Nanobody variants against a Bacillales methyltransferase

Target, a methyltransferase from Bacillales: MDNFEEYQNPILYDTENDTYTDDIEFLLKWTNGMRGPILDIACGTGRGTIPLAKRGLDLIGVDIHAGMLEEAKRKAEKLELQINWVGQDCRTLNLDVKSPLAYTIGNSFQHFLTNEDQDSFLSSVHRHLEANGLFIFGTRFPNEEELLAASEEELWRTYDDPQTGLTVDVFGLSTYDSLNQIQHNKTMRRFRTGAGKVVDEKTTNISLRYVYPKEMERILSANGFRILHAFGDWRQSPLTNESTQMIYVCLAIL

Starting nanobody, numbered sequentially along the chain: QVQLQESGGGLVQPGGSLRLSCAASGFIFSLAYMNWVRQAPGEGREWVSSISSRGGRIYYADSVKGRFTIARDNVKNTLYLLMDSLKSDDTAVYYCAREIYFAASGGPIFASWGQGTQVTVSS

Predicted complex (target, then binder):
């Protein structure tokens, strides 16, 4: 279960449908007219899967989290879409398919904290692609501001929880282990009454691995991929030192 | 403490212009990705524009492209929005926001907000 998706869905303001839309629009362009099974790896609740299936594409959605897949199935059934959902660990993926294109969105690549996990994942994807098949993924660009260590909690936002009537203050604290290139993020939610009394507190943690562009070139090459494009966002902007994302379109070579 | 304070709003006729400012403190402004967001009465928040830390990358919502200009002054720690050719649909409270990334969201979130400045476009 991904704690971040659970927390983000109810309190996310609908500011940036562009962010969710941009990656889907990118994928629709690159999958247009494709036949054969397309792999959505780490598909979660099907945010990137369902829109492509609506265009008549043949999708397989892969995720390790059963709860995510159950919600994805429910959404697809409501829309009368036929999508193959598979519960597997993508580091040891074993499907009986060769796909023309596989992708992962939502920065799922950052969850591979070790070199071994990154290699296992990329090797698994490569085995499931046709000769000259495509792999598309995004991750965060290790920009200076994002990796700054914080000495204290920062209030990120405040919202009212309609279920409880409590006000929720959300605080963040990030540290960066530059030796291992891992950011450790702590989120603290403090629930308070209208009178201002804190009555509950919940803490969640997530660790995220960063990879620099030249490092990524070596990792992808070592795992049988050739980079066709490296973009700075899902709108295909050039990758620059001001980028916040890195989007790779890779060719599987034999 | 992160603080963002917007100013420069007001009442303006259709076709008019306004310049919004946002004074920032409590973080390294010159490293931050900054945004303008607006909220019309009875509506949700609408993203308006983004500017990268050094201004090399600028984005606009389709509804404001060609009419609005985002800018920043990293010496004064100030974000600007120059609004031209204003329409009644631009009536809203305008907020500046510091952008952060949150992995589970699939995109950026706005960690800090100002109090907002009212822009009203009416004849």
């Amino acid at each position: 279960m991904d704690n971040f998706e659970e927390y983000q869905n109810p309190i996310l303001y609908d500011t940036e449908n562009d962010t969710y839309t941009d990656d889907i629009e990118f994928l629709l362009k690159w999958t247009n007219g494709m036949r054969g099974p397309i792999l959505d790896i780490a598909c979660g609740t099907g945010r990137g899967t369902i829109p492509l299936a609506k265009r008549g594409l043949d999708l397989i959605g892969v995720d390790i989290h059963a709860g995510m897949l159950e919600e994805a199935k429910r959404k697809a059934e409501k829309l009368e879409l036929q999508i193959n959902w598979v519960g597997q660990d993508c580091r040891t993926l074993n499907l009986d398919v060769k796909s023309p294109l596989a992708y992962t969105i939502g920065n799922s690549f950052q969850h591979f904290l070790t070199n071994e996990d990154q290699d296992s994942f990329l090797s698994s994807v490569h085995r499931h692609l046709e000769a000259n098949g495509l792999f598309i993924f995004g991750t965060r660009f290790p920009n200076e501001e994002e990796l700054l260590a914080a000495s204290e909690e920062e209030l990120w936002r405040t919202y009212d929880d309609p279920q409880t009537g409590l006000t929720v203050d959300v605080f963040g604290l990030s540290t960066y282990d530059s030796l291992n290139q891992i950011q450790h993020n702590k989120t603290m939610r403090r629930f308070r009454t209208g009178a201002g009394k804190v009555v509950d507190e919940k803490t969640t943690n997530i660790s995220l691995r960063y990879v620099y562009p030249k490092e990524m070139e070596r990792i992808l090459s070592a795992n049988g991929f050739r980079i066709l494009h490296a973009f700075g966002d899902w709108r295909q902007s050039p990758l620059t030192n001001e980028s916040t994302q890195m989007i790779y379109v890779c060719l599987a070579i034999l | 403490q992160v603080q963002l304070q917007e100013s420069g709003g007001g009442l303006v006729q259709p076709g008019g212009s306004l310049r919004l400012s946002c004074a920032a403190s409590g973080f390294i402004f010159s490293l931050a990705y900054m945004n303008w967001v607006r909220q019309a009465p009875g509506e949700g928040r609408e993203w308006v524009s983004s500017i990268s830390s050094r201004g090399g990358r600028i984005y606009y919502a389709d509804s404001v492209k060609g009419r609005f200009t985002i800018a920043r002054d990293n010496v004064k720690n100030t974000l600007y929005l120059l609004m031209d050719s204003l329409k009644s649909d631009d009536t809203a409270v305008y907020y500046c926001a510091r952008e952060i990334y949150f992995a589970a969201s699939g995109g950026p979130i706005f960690a800090s907000w100002g109090q907002g400045t009212q822009v009203t476009v009416s004849s």

All structures and binding outcomes here were computed, with no experimental measurements behind them.

1. The first variant carried G56->R + E99->V + I100->E, and its predicted binding was greatly diminished relative to the start. In CDR2, the backbone of G56 had hydrogen-bonded to target E242. In CDR3, E99 had grazed target E145, and I100 had rested against target W156. The variant could not be placed reliably. A carboxylate was plausibly a poor partner for that tryptophan, but no single change could be blamed. The start remained the incumbent.

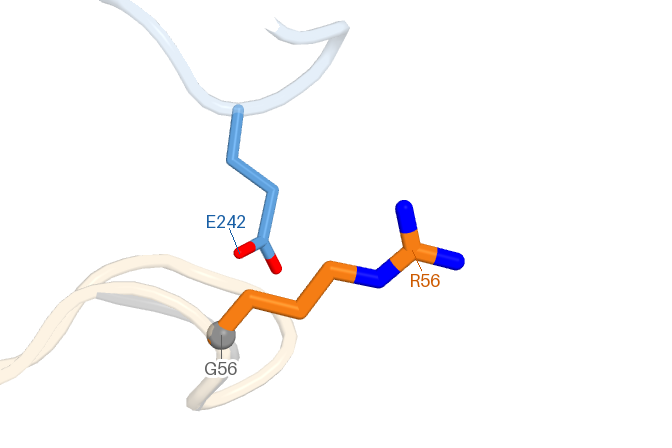
G56->R beside target E242, with the variant laid onto the earlier design's pose, the old residue gray, the new side chain orange and the target's residues blue. Throughout, dashed lines are the polar contacts of just the one model drawn; only those that persist from model to model count as bonds in the text.

2. The CDR3 change I109->S was rated a probably worse binder and was not kept. The isoleucine had only brushed target Q8, and the serine variant had no dependable pose, so the contacts did not explain the loss.

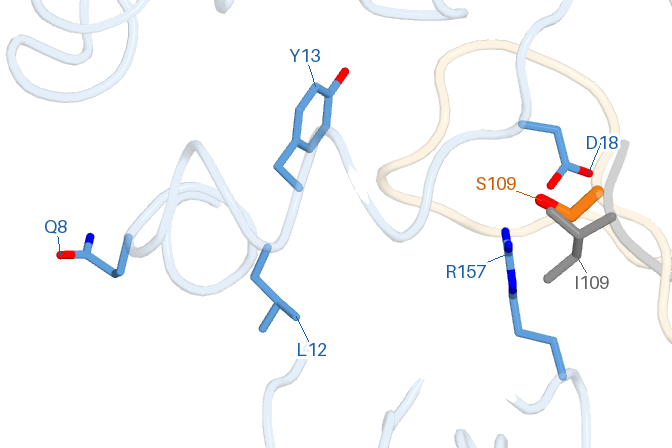
I109->S with target Q8, L12, Y13, D18 and R157.

3. When Y101->Q was applied to CDR3, predicted binding went down. The tyrosine had hydrogen-bonded to target N107 and lain against target R140 and E146, whereas the variant's placement was uncertain. Glutamine can form hydrogen bonds too, which suggested that the ring's reach and flat surface mattered. Y101 stayed.

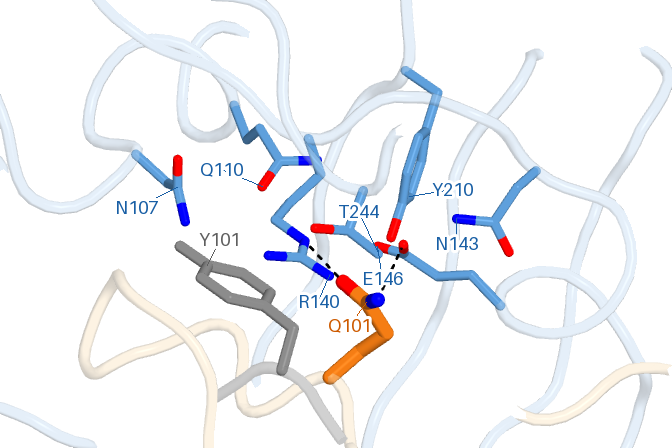
Y101->Q among target residues including N107, R140, E146 and T244.

4. Once the binder acquired Y59->A + R98->F + S112->T, the complex was predicted to be less stable. Y59 in CDR2 had hydrogen-bonded to target D233. In CDR3, R98 had formed salt bridges with target E145 and E154, and S112 had hydrogen-bonded to the latter. No convincing pose emerged. Removing a positive charge from this acidic patch was a likely cost, though it was not isolated, and the incumbent stood.

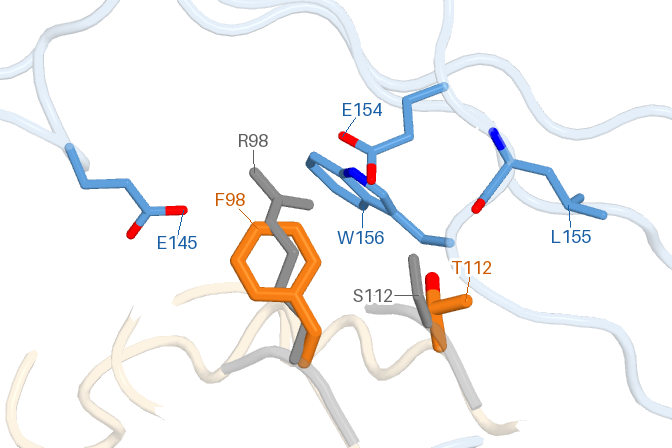
R98->F + S112->T laid onto the earlier design's pose, with target E145, E154, L155 and W156.

5. What F102->P produced was tighter predicted binding. This CDR3 phenylalanine had leaned on target W156 and T187. Proline kept the tryptophan contact and added a backbone hydrogen bond to target R140. The pose shifted: binder Y33 met target E242, and binder Y59 and Y101 gained hydrogen bonds to target S237 and T244, respectively, while contacts with target E146 and L208 were lost. Proline's restricted backbone may have favored a better-fitting loop shape. This variant became the incumbent.

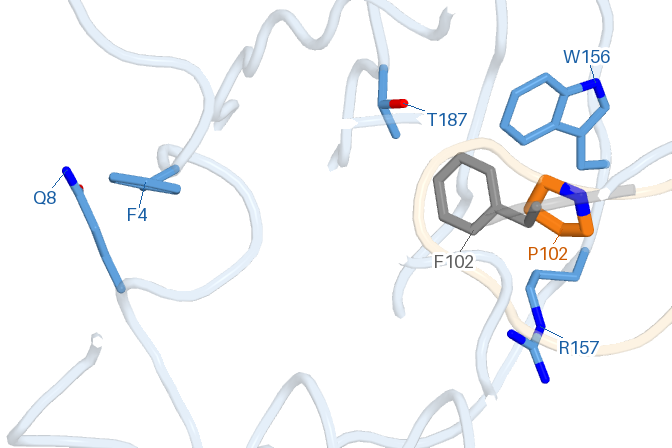
F102->P with target F4, Q8, W156, R157 and T187.

6. Next came S52->A in CDR2, which left predicted affinity about level with the incumbent's. Alanine still touched target E242 but lacked serine's hydrogen bond to it. The backbone of binder R57 picked up a bond to that glutamate, and other gains and losses may have roughly cancelled. S52 was retained.

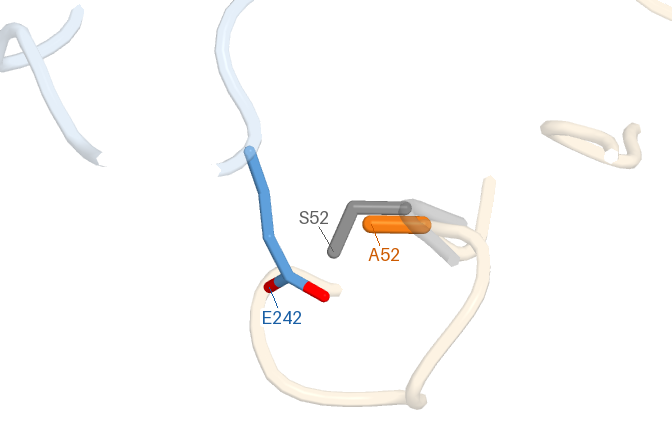
S52->A beside target E242.

7. Here R98->N + A103->T + G107->M was examined, and predicted binding fell sharply. Within CDR3, R98 had paired with target E145 and E154, A103 had sat against target N185, and G107 had skimmed target Y20. The new contacts could not be modelled with confidence. As in variant 4, losing the arginine's charge was a plausible cause, although added bulk at the other positions could also have disturbed the loop. None of these changes was kept.

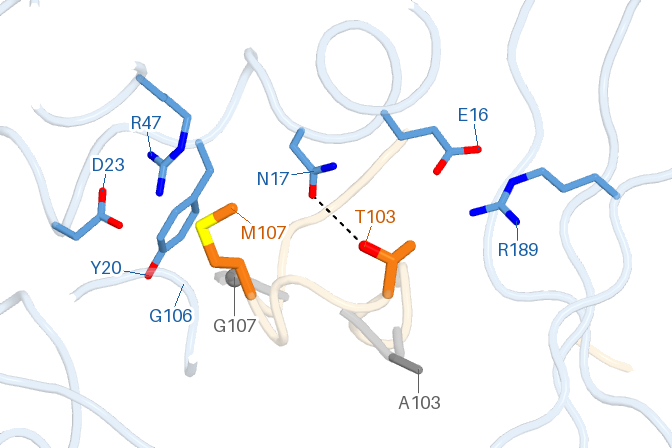
A103->T + G107->M among target residues including N17, Y20, D23 and R189.

8. The combination Y33->R + Y59->W + A103->P was rated a probably better binder. In CDR1, R33 preserved tyrosine's hydrogen bond to the backbone of target E242 but gave up its packing against target E242 and T244. W59 kept the bond to target S237 and lost the one to target D233. P103 extended alanine's contact with target N185 to target W156 and I206, suggesting that its nonpolar ring suited this strand surface. Credit could not be divided from this variant alone, and all three changes entered the incumbent.

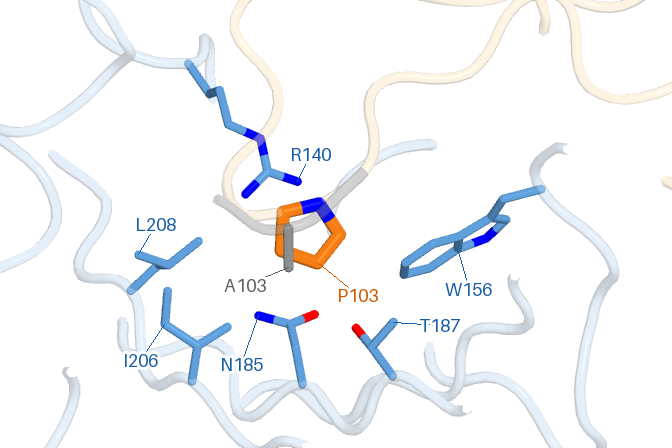
A103->P with target residues including W156, N185, I206 and L208.

9. When the reversal W59->Y was applied, predicted binding dropped. Tryptophan had hydrogen-bonded to target S237, while tyrosine found no lasting partner, and contacts elsewhere with target E145, P238 and N17 disappeared. Tyrosine had bonded to target D233 and S237 in earlier designs, so the larger ring's advantage may have depended on the surrounding changes. W59 stayed.

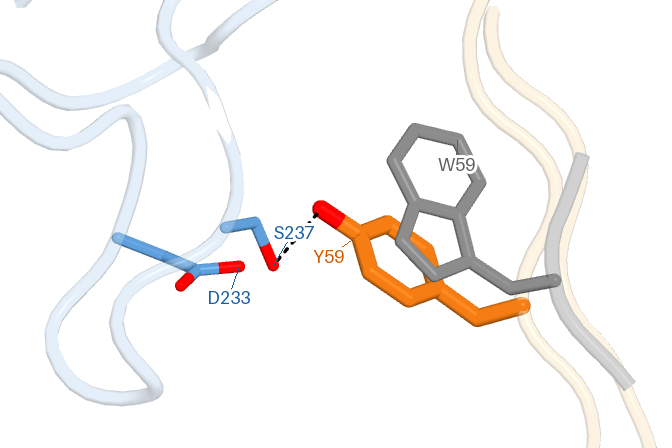
W59->Y with target D233 and S237.

10. With the reversal R33->Y, the complex was expected to be less stable. Both residues hydrogen-bonded to the backbone of target E242, and tyrosine even restored packing against target E242 and T244, although binder R57 lost touch with target P238. The local contacts therefore did not explain the result. A positive charge may have suited the acidic surroundings, and R33 was retained.

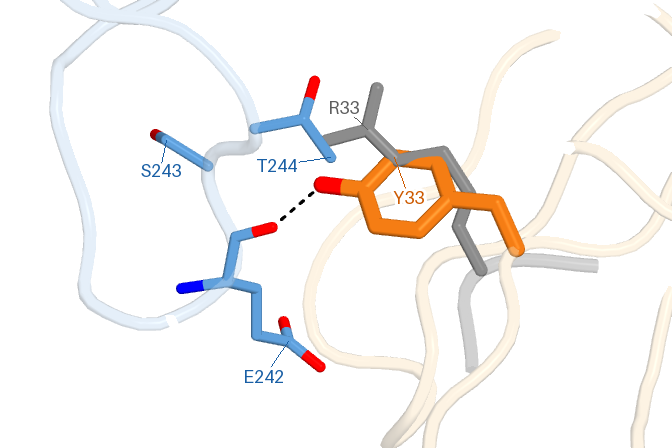
R33->Y with target E242, S243 and T244.

11. What S52->N + S105->D + G107->Y produced was far weaker predicted binding. N52 preserved serine's contacts with target E242. In CDR3, D105 kept a backbone bond to target N107, added another to target R140 and formed a salt bridge with target R157. Y107 settled against target Y20, which glycine had scarcely reached, and bonded to the backbone of target N17. However, binder R54, G55 and G56 all lost their backbone hydrogen bonds to target E242. Disturbing this CDR2 grip may have outweighed the gains, and the incumbent was unchanged.

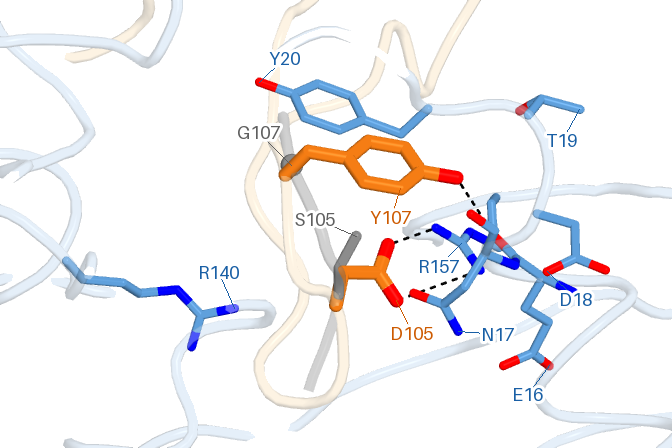
S105->D + G107->Y with target residues including N17, Y20, R140 and R157.

12. Next came L31->R + W59->S + P108->N, which lowered predicted affinity relative to the incumbent. In CDR1, R31 traded leucine's packing against the helical target residues E144 and E145 for a bond to the backbone of target L148. S59 lost the bond to target S237, and N108 in CDR3 exchanged proline's contact with target Y20 for a bond to target T244. Despite new hydrogen bonds elsewhere, the backbones of binder R54 and G55 again released target E242. Variant 9 suggested that losing tryptophan contributed. The changes were dropped.

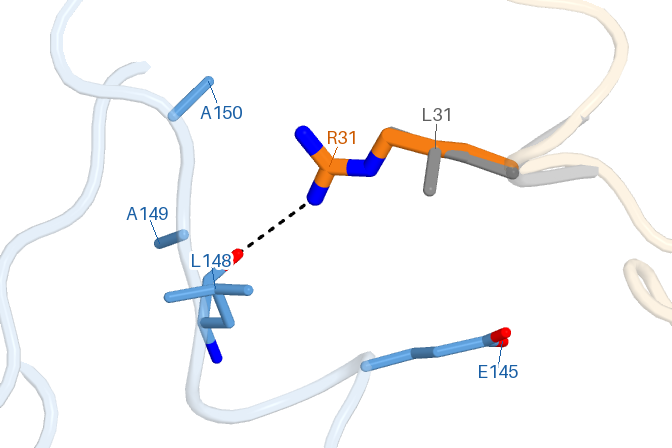
L31->R with target E145, L148, A149 and A150, the old binder laid onto the new pose.

13. Here A104->R in CDR3 was examined, and predicted binding was essentially unaffected. Alanine had touched target E6. Arginine also reached target Y7 and Y13 and formed salt bridges with target E6 and E16, but it came close to target R189. Repulsion and the cost of shedding water from a charged group may have offset the gains. A104 stayed.

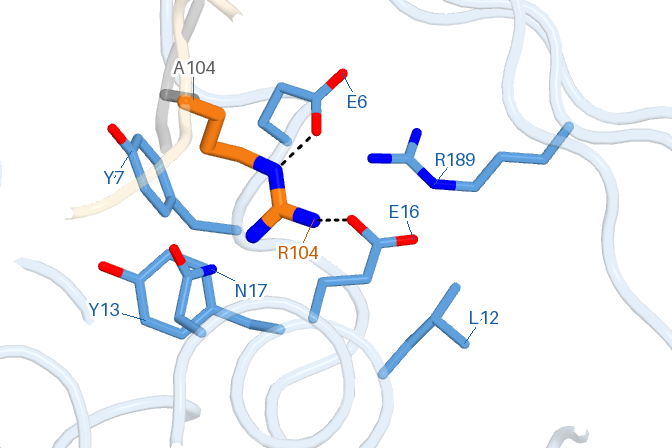
A104->R with target residues including E6, Y7, Y13, E16 and R189.

14. The combination R33->K + G56->S + R57->I was rated a probably better binder. K33 lost arginine's bond to the backbone of target E242 and made only glancing contact with target E145 and T244. S56 kept glycine's backbone bond to target E242 and added one through its hydroxyl. I57 lay against target T240, whereas arginine had met target P238, and binder W59 gained a bond to target D233. A closer CDR2 fit was a reasonable explanation, though no change was tested alone. All three were carried forward.

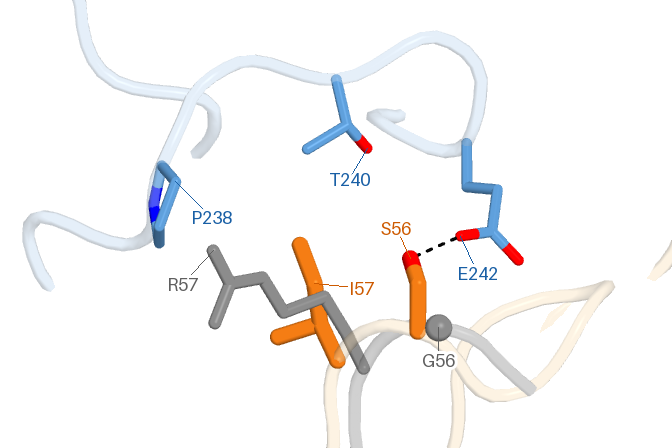
G56->S + R57->I with target P238, T240 and E242.

Variant 14 was the best overall and was predicted to bind far better than the start, from which it differed by Y33->K + G56->S + R57->I + Y59->W + F102->P + A103->P. Its interface was modelled with confidence.

Final sequence: QVQLQESGGGLVQPGGSLRLSCAASGFIFSLAKMNWVRQAPGEGREWVSSISSRGSIIWYADSVKGRFTIARDNVKNTLYLLMDSLKSDDTAVYYCAREIYPPASGGPIFASWGQGTQVTVSS

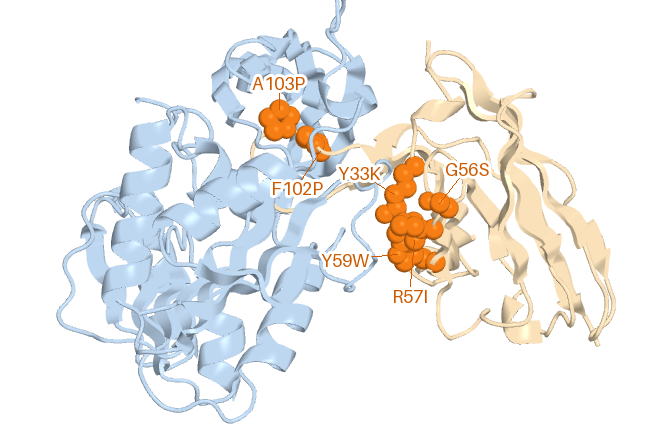
The whole final complex, with the target pale blue, the binder pale orange and the side chains that differ from the start as orange spheres.

The predictions favored a CDR2 that surrounded target E242 with hydrogen bonds from binder positions 52 to 56, largely through the backbone. Small residues at 52 and 56 were compatible with that arrangement, and the hydroxyl at 52 was dispensable when tested. Nearby, they favored tryptophan at 59, facing target D233 and S237, and apparently a basic residue at 33. In CDR3, the best design used positive R98 against target E145 and E154, aromatic Y101 against target N107 and R140, and nonpolar I100, P102, P103 and I109 around target W156.

The predictions disfavored glutamine at binder position 101 and serine at 109, as well as combinations that removed R98, put a charge at 100 or loosened the backbone's hold on target E242. Extra salt bridges and hydrogen bonds elsewhere did not reliably improve predicted binding.